# Fitting a nanobody to ATP synthase subunit delta

How does a binder cover a surface where charged side chains sit right beside hydrophobic ones? Burying a nonpolar patch is favorable, but burying a charge without a partner is costly. A mostly helical site on ATP synthase subunit delta from Clostridia poses this problem. All structures and binding outcomes here are computed, not measured.

Target sequence: MSNRSLARRYAQALFLSSQEKDMLNEVEAELKMVVKTIEDSEQLAAIINRDVISPDEKKALLVKVFDGKISSQTMNFIKLVLDKRREKYLQEMLVEYTILANTARNMLEAEVRTAAELSPRQEEQLKKSLSDFTGKEVLLKIELDPSLLGGVVIRIGDKVYDGSARQQLQSLKKRLESVHFEGDRGEIAT

Starting nanobody: QVQLQESGGGLVQPGGSLRLSCAASGDVLRILDMGWYRQAPGHQRELVAVKLDDDVTVYTESVKGRFTISRDNARKMVYLQMNSLKPEDTAVYYCNAEVEIRIGGRPREDDYWGQGTQVTVSS

Modelled complex:
């Protein structure tokens, strides 16, 4: 079973419902709090993850912990997840929800692995080039990897680009100037 | 093994209707959660609709009121009824579903994707 697809469907349902109610950011913050609270409490995590404990018992516990601290939108989502026995995927649902919320705020995270440190100006130029390519505000997550043989590896979603970021970004920028909208899955020059 | 196969795509005029079908074949007991997604050339795959069993049904804003997702567990089918079609709806449409299957006399749940069906709305 692909738990990424399952978590994505639940996150998509929450995202669309929350977007309709103009609660994207509130729900994101509340879901983060719920996930963190469960992870930080060994007792709560043990109870939530036990199959022998009924969904009704788990819901009653979560109402005690979170009532008055989260919206009915978030509480109803958590209750649905418990009724379906999907609580072990809550962290993945948060990850998928965050991706959707960032997209809606016109933001995109790019994971960048590089052989050498980028200067602040190189980072800014890379961010600008990726933003021009994607049409979105790009958040760089940079990691040094000395094993790389000159250049960078850029990951956006499930696509990976390997090579000289400067040359590939310039080539990508030229291709984008001939196209009026972002079209390709993960086509970002590295 | 279980497979999902979409059908019902084709060429239609603006304002027309299509009903997409997604058949679940194999030892499928029932369809639980489902979604329809679409991908236009040069675009990322985007969400169209999600149905979590009988509990939640949501649509992306651009199709709300025009499209209806449904399932028929007697026939092991997932559907997308598409009304008032627009050129912007032109894409390859994919179904995705969590299904309950029987393996060795024991039910279990698994997740599958179809291969897609083309919908073209001529301008």
């Amino acid at each position: 079973m692909s738990n990424r697809s399952l978590a994505r469907r639940y996150a998509q349902a929450l995202f669309l419902s929350s977007q309709e109610k103009d609660m994207l950011n509130e729900v994101e913050a509340e879901l983060k709090m719920v996930v963190k609270t469960i992870e930080d409490s060994e007792q709560l995590a043990a109870i939530i993850n036990r199959d022998v404990i009924s969904p009704d018992e788990k819901k009653a516990l979560l109402v005690k912990v979170f009532d008055g601290k989260i919206s009915s939108q978030t509480m109803n989502f958590i209750k649905l997840v418990l009724d379906k026995r999907r609580e072990k995927y809550l962290q993945e649902m948060l990850v998928e929800y965050t991706i959707l919320a960032n997209t809606a705020r016109n933001m995109l995270e790019a994971e960048v692995r590089t052989a050498a440190e980028l200067s602040p100006r190189q980072e800014e130029q890379l961010k600008k080039s990726l933003s021009d390519f994607t049409g979105k505000e790009v958040l760089l997550k940079i990691e040094l990897d000395p094993s790389l043989l000159g250049g960078v590896v850029i990951r956006i979603g499930d696509k990976v680009y390997d090579g000289s970021a400067r040359q590939q970004l310039q080539s990508l920028k030229k291709r984008l100037e001939s196209v009026h909208f972002e079209g390709d899955r993960g086509e970002i020059a590295t | 093994q279980v497979q999902l196969q979409e059908s019902g795509g084709g060429l239609v005029q603006p304002g027309g209707s299509l009903r997409l079908s997604c058949a679940a074949s194999g030892d499928v007991l029932r369809i639980l959660d489902m979604g329809w997604y679409r991908q236009a050339p040069g675009h990322q795959r985007e969400l169209v609709a999600v149905k979590l069993d009988d509990d939640v049904t949501v649509y992306t804003e651009s199709v709300k009121g025009r499209f209806t997702i449904s399932r028929d567990n007697a026939r092991k089918m997932v559907y997308l009824q598409m009304n008032s079609l627009k050129p912007e709806d032109t894409a390859v449409y994919y179904c995705n579903a969590e299904v309950e299957i029987r393996i060795g006399g024991r039910p279990r749940e698994d997740d599958y994707w179809g291969q897609g069906t083309q919908v073209t709305v001529s301008s």

Numbering runs sequentially along each chain, without an antibody scheme. The target presents Arg9, Glu20 and Lys84 on helices and Arg86 on a loop, alongside the less polar Tyr10, Ala13, Leu16 and Leu80. All substitutions are in the binder. Each variant is built on and compared with the baseline, the best design so far.

## Val58Asn and Asp110Tyr

Is this pair harmful or helpful?

Prediction: Helpful, apparently, and it becomes the baseline. In CDR2, Asn58 lies against target Ala13 and Leu16, as valine did. In CDR3, Tyr110 gives up aspartate's hydrogen bond to the target's Met1 backbone. Binder Val50 and Leu52 gain packing while salt bridges to target Lys84 disappear, so the benefit may be indirect.

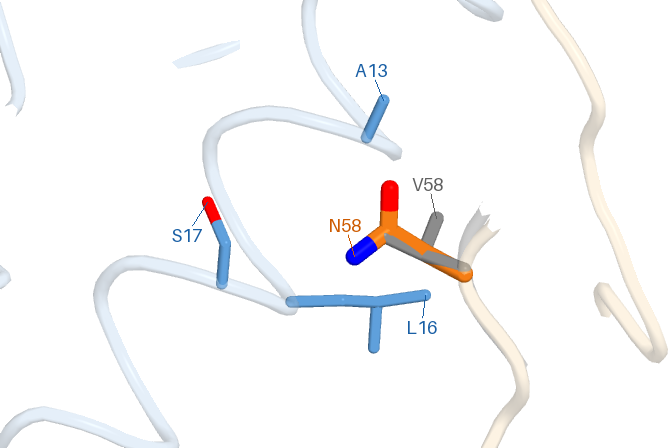
Val58Asn near target Ala13, Leu16 and Ser17, with the old side chain gray, the new one orange and target residues blue. In every panel, a dashed line is a polar contact in that particular model; the text counts only contacts that most of the models share.

## Leu52Val and Ala97Val

With these swapped in, does the binder hold the target any differently?

Prediction: Yes, it holds far less well, with no reliable pose. Leu52 in CDR2 covered target Tyr10, Ala13 and Leu80, while Ala97 in CDR3 only grazed target Arg9. Either shortening the first or enlarging the second could be responsible.

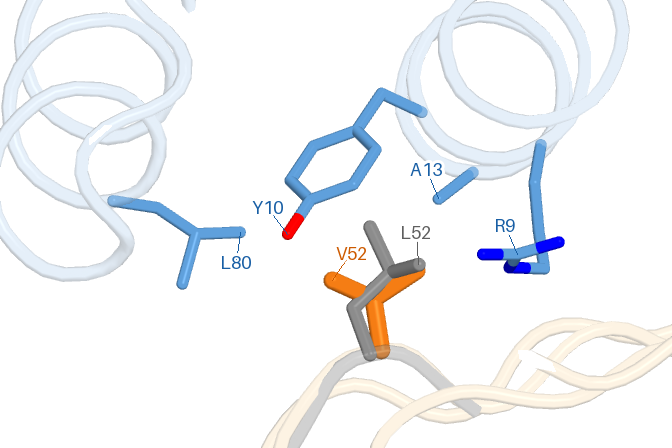
Leu52Val with target Arg9, Tyr10, Ala13 and Leu80.

## Leu32Ile and Glu98Ile

Assume both are introduced. Is binding predicted to drop?

Prediction: Yes, it drops. Ile32 in CDR1 hardly reaches the target. In CDR3, Ile98 trades a salt bridge with target Arg86 for packing against Leu6 and Arg9, which may poorly compensate an arginine deprived of a polar partner.

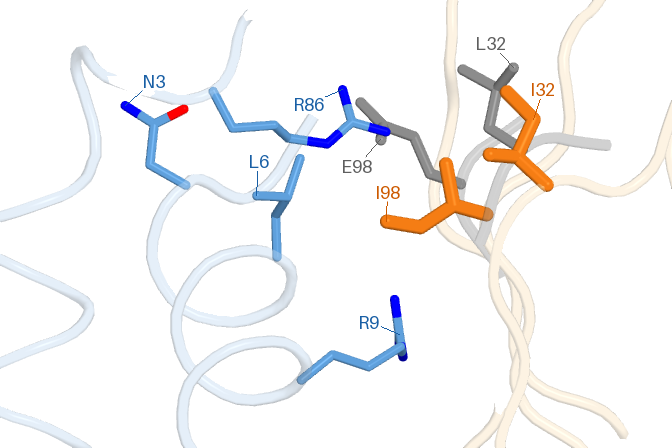
Glu98Ile and Leu32Ile with target Asn3, Leu6, Arg9 and Arg86.

## Leu32Ile and Val50Ile

Quick check on this pair: gain, loss or wash?

Prediction: A wash, so the baseline stays. The larger Ile50 in CDR2 adds target Gln12 to valine's contacts with Arg9 and Ala13, but binder Asp33 loses its polar bonds to target Arg9 and Tyr10. These effects may cancel. Ile32 again remains peripheral.

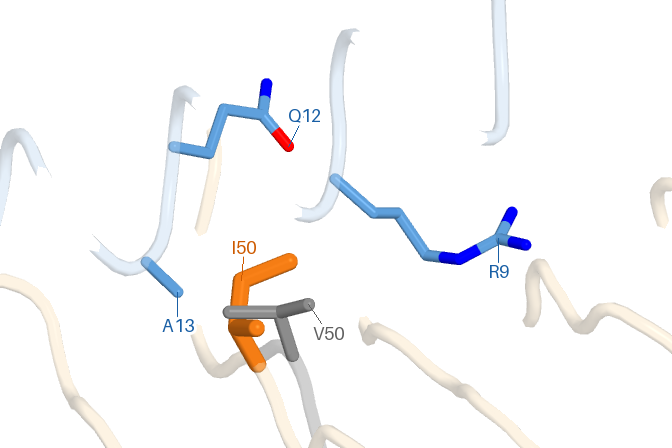
Val50Ile with target Arg9, Gln12 and Ala13.

## Glu98Asn and Tyr110Glu

Do these CDR3 substitutions hurt or help?

Prediction: They appear to help, and both are kept. Asn98 replaces the salt bridge to target Arg86 with a hydrogen bond, suggesting that a neutral polar partner suffices here. Glu110, like tyrosine, makes no lasting contact, while binder Asp53 regains its bridge to target Lys84. Neither substitution can be credited alone.

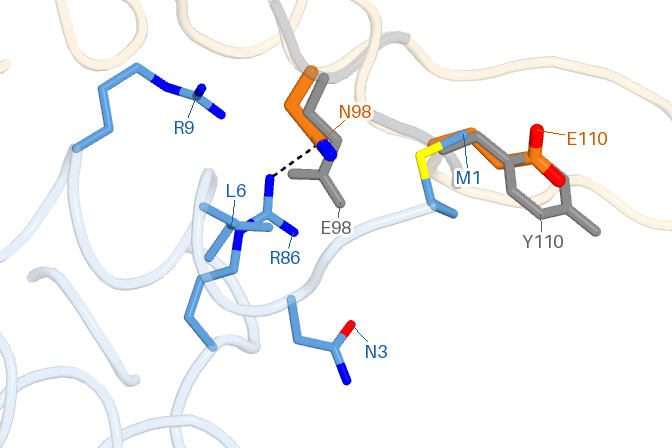
Glu98Asn and Tyr110Glu with target Met1, Asn3, Leu6, Arg9 and Arg86.

## Tyr59Gly

Does this substitution change the binder's hold?

Prediction: Not really, and it is not kept. This CDR2 position only brushes target Leu16 with or without the ring. A few neighboring contacts lapse, but the tyrosine seems to contribute little.

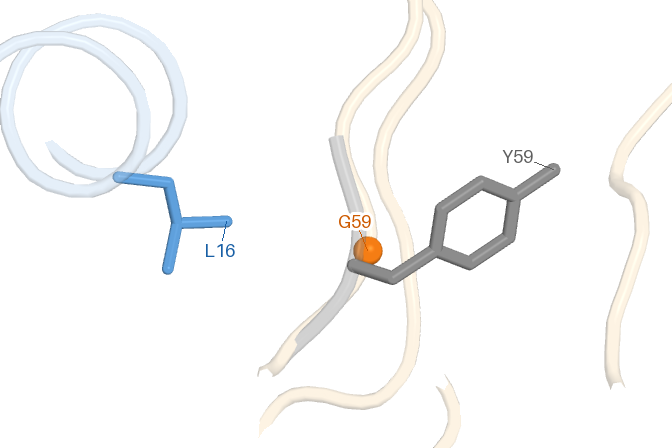
Tyr59Gly beside target Leu16.

## Asp33Lys

Suppose this substitution is made. Is binding expected to fall?

Prediction: Yes, steeply, and no dependable pose emerges. Asp33 in CDR1 formed salt bridges with target Arg9 and Arg86. Lysine puts a positive charge between them, probably turning attraction into repulsion.

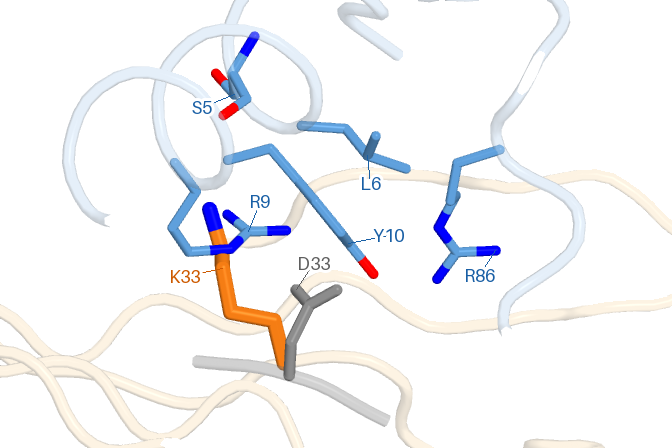
Asp33Lys laid onto the baseline pose, with target Arg9, Tyr10 and Arg86.

## Met34Ala

Is this a gain, a loss or a wash?

Prediction: A gain, and it is carried forward. Both side chains at this CDR1 position scarcely touch target Arg9. Binder Asn58 picks up target Ala13 and binder Asn98 picks up Leu6, while binder Asp55 loses contacts. The loops may settle differently, but the contacts offer no clear explanation.

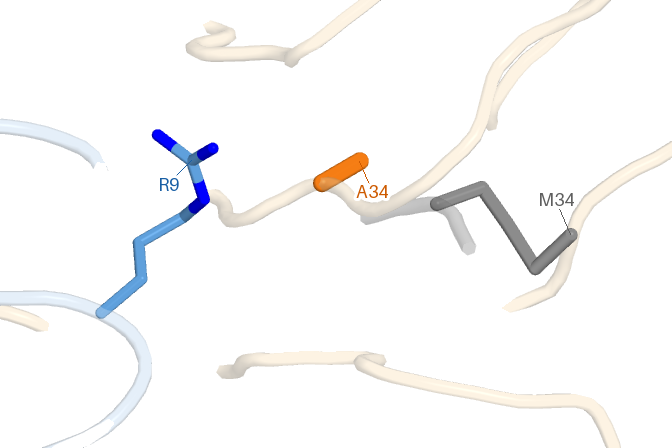
Met34Ala beside target Arg9.

## Asp33Glu, Leu52Val and Asn96Asp

Is this combination harmful or helpful?

Prediction: Helpful, it seems, and all three join the baseline. The longer Glu33 keeps the bridge to target Arg86 and gives up Arg9, instead packing against Tyr10 and hydrogen bonding to it. Asp96 in CDR3 turns a hydrogen bond with target Arg9 into a salt bridge, so the acids appear to divide the work. Val52 loses target Leu80 but still covers Arg9, Tyr10 and Ala13. Its earlier setback may reflect Ala97Val or the different surroundings.

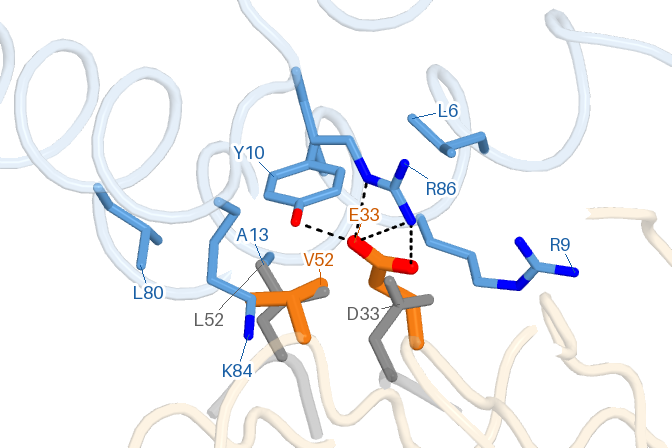
Leu52Val and Asp33Glu with target Arg9, Tyr10, Ala13, Leu80 and Arg86.

## Glu33Gln and Asp96Gln

If these go in, does the binder grip differently?

Prediction: Yes, much more weakly, and the pose shifts. Gln33 leaves target Tyr10 and Arg86 to rest against Leu6 and Arg9. Gln96 offers target Arg9 only a hydrogen bond. Removing both negative charges probably loosens the hold on the arginines.

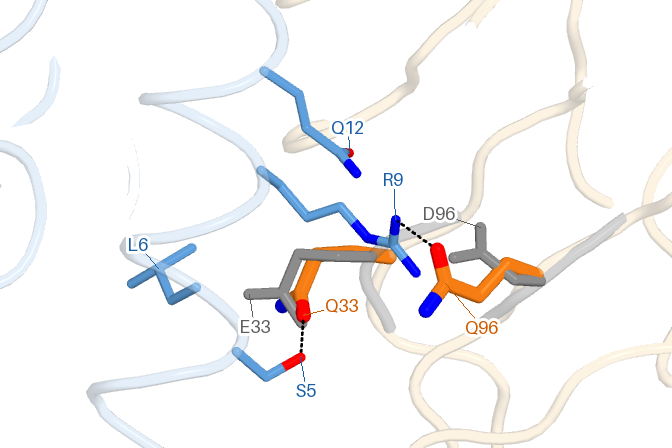
Glu33Gln and Asp96Gln with target Ser5, Leu6, Arg9 and Gln12.

## Asn58Ile, Glu109Trp and Asp111Leu

Assume all three are introduced. Does predicted binding decline?

Prediction: Yes, sharply, leaving no trustworthy pose. In CDR3, Glu109 paired with target Arg86 and Asp111 with target Arg9. Hydrophobic replacements cannot form those salt bridges, a likely cause of the loss. The effect of Ile58, where asparagine met target Ala13 and Leu16, cannot be separated.

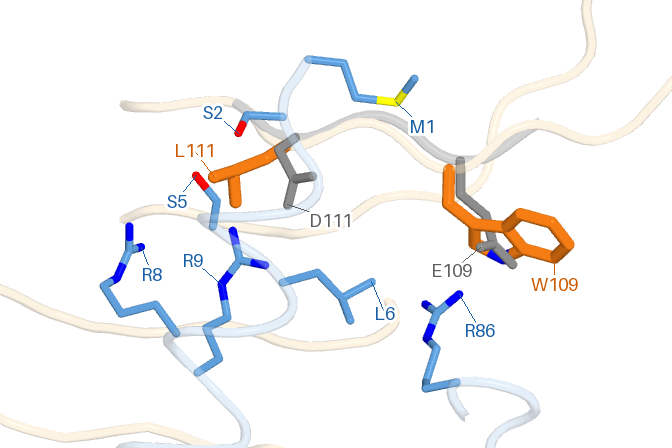
Asp111Leu and Glu109Trp laid onto the baseline pose, with target Ser5, Arg9 and Arg86.

## Val52Glu and Asp53Tyr

How does this CDR2 pair come out: gain, loss or wash?

Prediction: A large loss, without a credible pose. Glu52 would push a charge against target Tyr10 and Ala13, where valine packed. Tyr53 removes the acid that paired with target Lys84 and adds bulk beside Leu80. Either mismatch could matter.

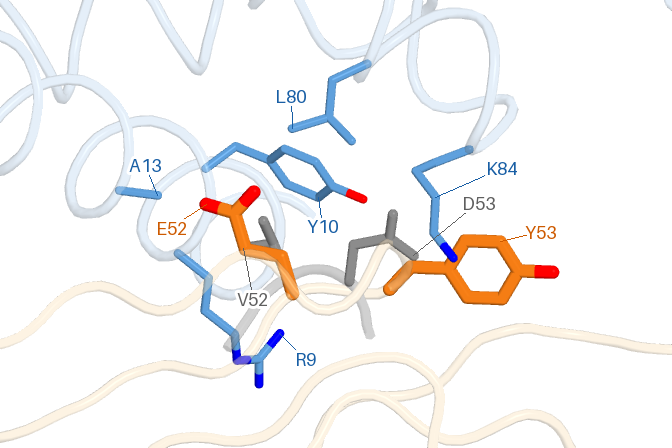
Val52Glu and Asp53Tyr laid onto the baseline pose, with target Tyr10, Ala13, Leu80 and Lys84.

## Glu33Trp, Val50Ala and Asp111Ile

Are these substitutions damaging or beneficial?

Prediction: Very damaging, apparently, with no convincing pose. Trp33 and Ile111 remove acids that served target Arg86 and Arg9. Ala50 shrinks a side chain that rested on target Arg9, Gln12 and Ala13. Charge pairing and packing probably both suffer.

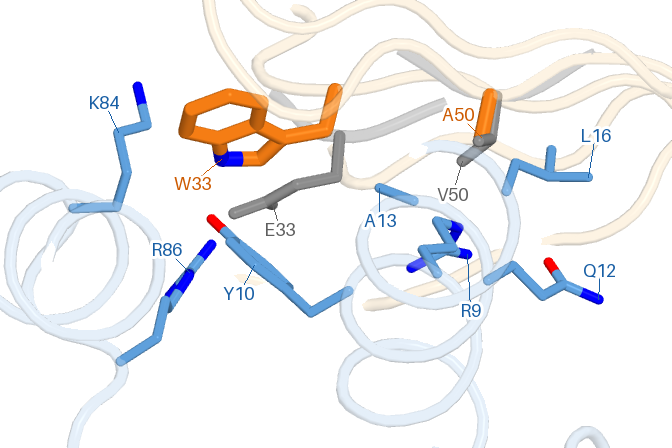
Glu33Trp and Val50Ala laid onto the baseline pose, with target Arg9, Tyr10, Gln12, Ala13 and Arg86.

## Ala97Val and Glu109Asp

Does swapping in this pair alter the binder's hold?

Prediction: Yes, it weakens greatly. The shorter Asp109 still bridges to target Arg86, but Val97 loses the backbone hydrogen bond that Ala97 made to target Arg9. Both variants containing Val97 fare badly, hinting that a branched side chain disturbs the loop, though it is never tested alone.

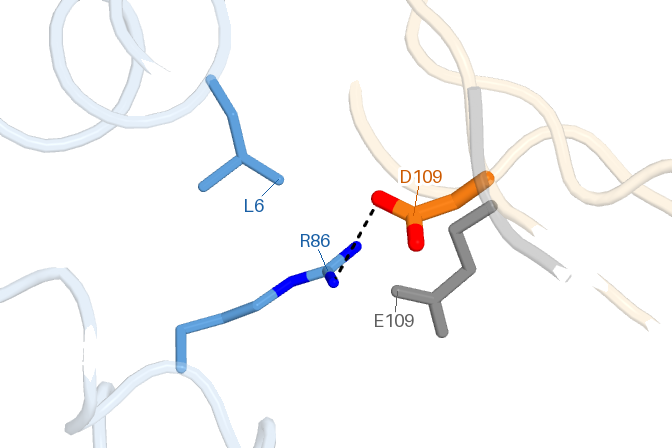
Glu109Asp with target Leu6 and Arg86.

## Glu33Leu and Asp53Leu

Suppose both are made. Should we expect binding to drop?

Prediction: Yes, by a wide margin, and the pose becomes uncertain. Glu33 bonded to target Tyr10 and Arg86, and Asp53 to target Lys84. Leucine might pack nearby, but it can neither balance a charge nor hydrogen bond through its side chain.

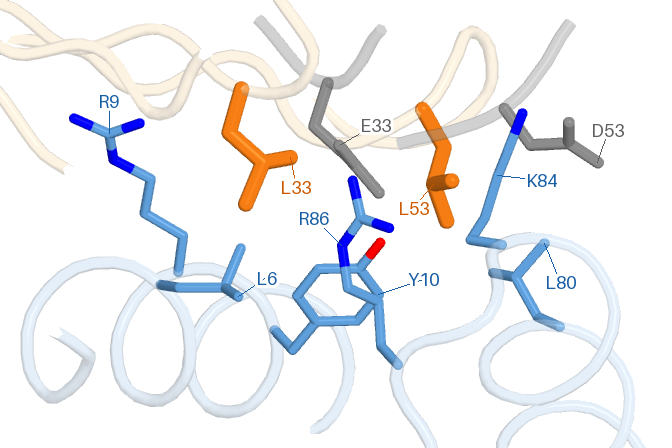
Glu33Leu and Asp53Leu with target Tyr10, Leu80, Lys84 and Arg86.

## Glu33Asp and Asn58Tyr

Quick check on these two: gain, loss or wash?

Prediction: A heavy loss, with no reliable pose. Asp33 retains the charge but may fall short of target Tyr10 and Arg86. Tyr58 could crowd target Ala13 and Leu16, where the smaller asparagine sat.

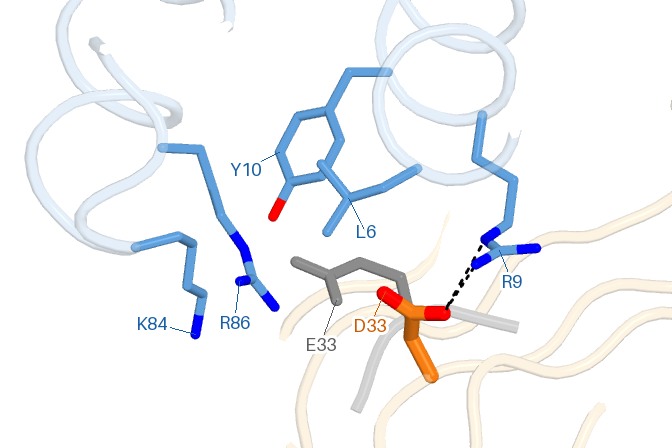
Glu33Asp with target Arg9, Tyr10 and Arg86.

## Glu33Trp and Val56Leu

Does this pair hurt or help?

Prediction: It appears to hurt badly. Trp33 abandons target Tyr10 and Arg86 for Ser5, Leu6 and Arg9. In CDR2, Leu56 extends from target Leu80 to Tyr10 and Ala13, while binder Tyr37, Val52 and Asp53 lose packing. The new contacts seem unable to replace the old arrangement.

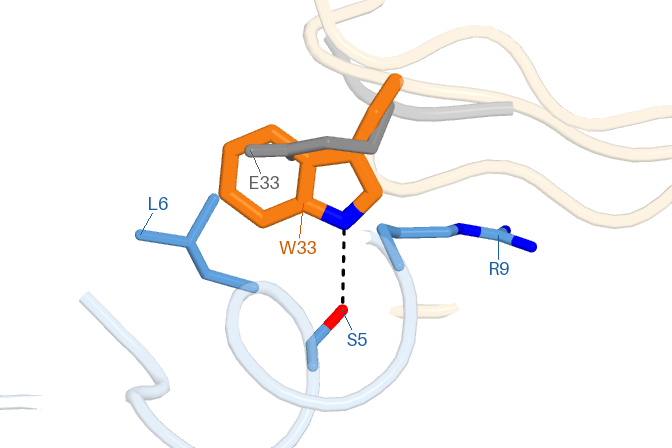
Glu33Trp with target Ser5, Leu6 and Arg9.

## Glu33Asp

With only this substitution, does the binder hold on differently?

Prediction: Yes, far less well. One methylene shorter, Asp33 loses target Tyr10 and Arg86 and merely packs against Arg9. Binder Val52 and Asp53 also lose packing. Aspartate did reach Arg86 in earlier baselines, so the need for glutamate's length probably depends on its neighbors, perhaps Val52 and Asp96.

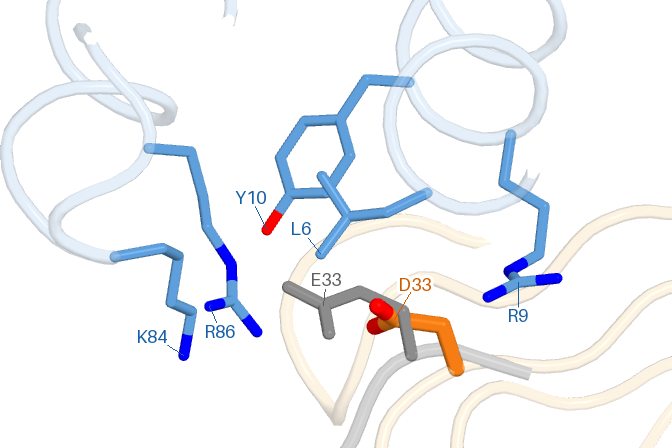
Glu33Asp with target Leu6, Arg9, Tyr10, Lys84 and Arg86.

## What this target wants from a binder

The best design carries Asp33Glu, Met34Ala, Leu52Val, Val58Asn, Asn96Asp, Glu98Asn and Asp110Glu relative to the start. It is predicted to bind far better, with a confidently modelled interface.

Final nanobody: QVQLQESGGGLVQPGGSLRLSCAASGDVLRILEAGWYRQAPGHQRELVAVKVDDDVTNYTESVKGRFTISRDNARKMVYLQMNSLKPEDTAVYYCDANVEIRIGGRPREEDYWGQGTQVTVSS

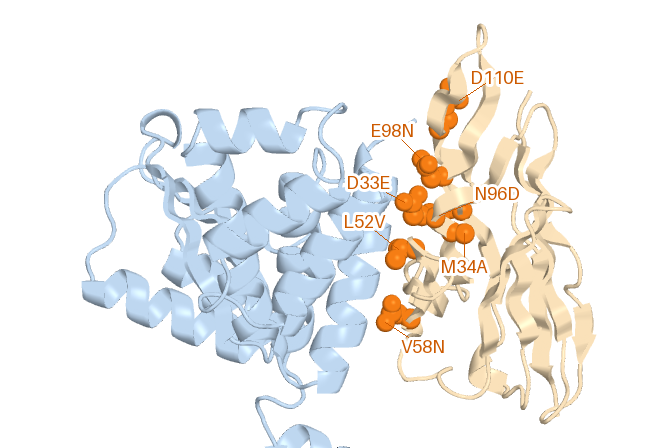
The final complex, with the target pale blue, the binder pale orange and side chains that differ from the start as orange spheres.

The predictions favor well-placed acids facing the target's positive charges. Binder Asp96 and Asp111 pair with target Arg9, Glu33 and Glu109 with Arg86, and Asp53 with Lys84. Position 33 has the strongest evidence: in this design it needs glutamate's reach, which also engages target Tyr10. At binder position 98, neutral, polar asparagine suits target Arg86.

They also favor modest side chains against the helices. Binder Val50, Val52, Val56 and Asn58 cover the patch around target Tyr10, Ala13, Leu16 and Leu80, while a small Ala97 bonds to target Arg9 through its backbone. Alanine is preferred to methionine at 34. In the framework, Tyr37 and Leu47 meet target Gln12 and Lys64 pairs with target Glu20, though no variant tests them.

The predictions argue against a positive charge at 33, hydrophobic replacements for the interface acids and, more tentatively, a charge at 52 or extra bulk at 97. On this surface, added packing does not appear to make up for lost charge pairing.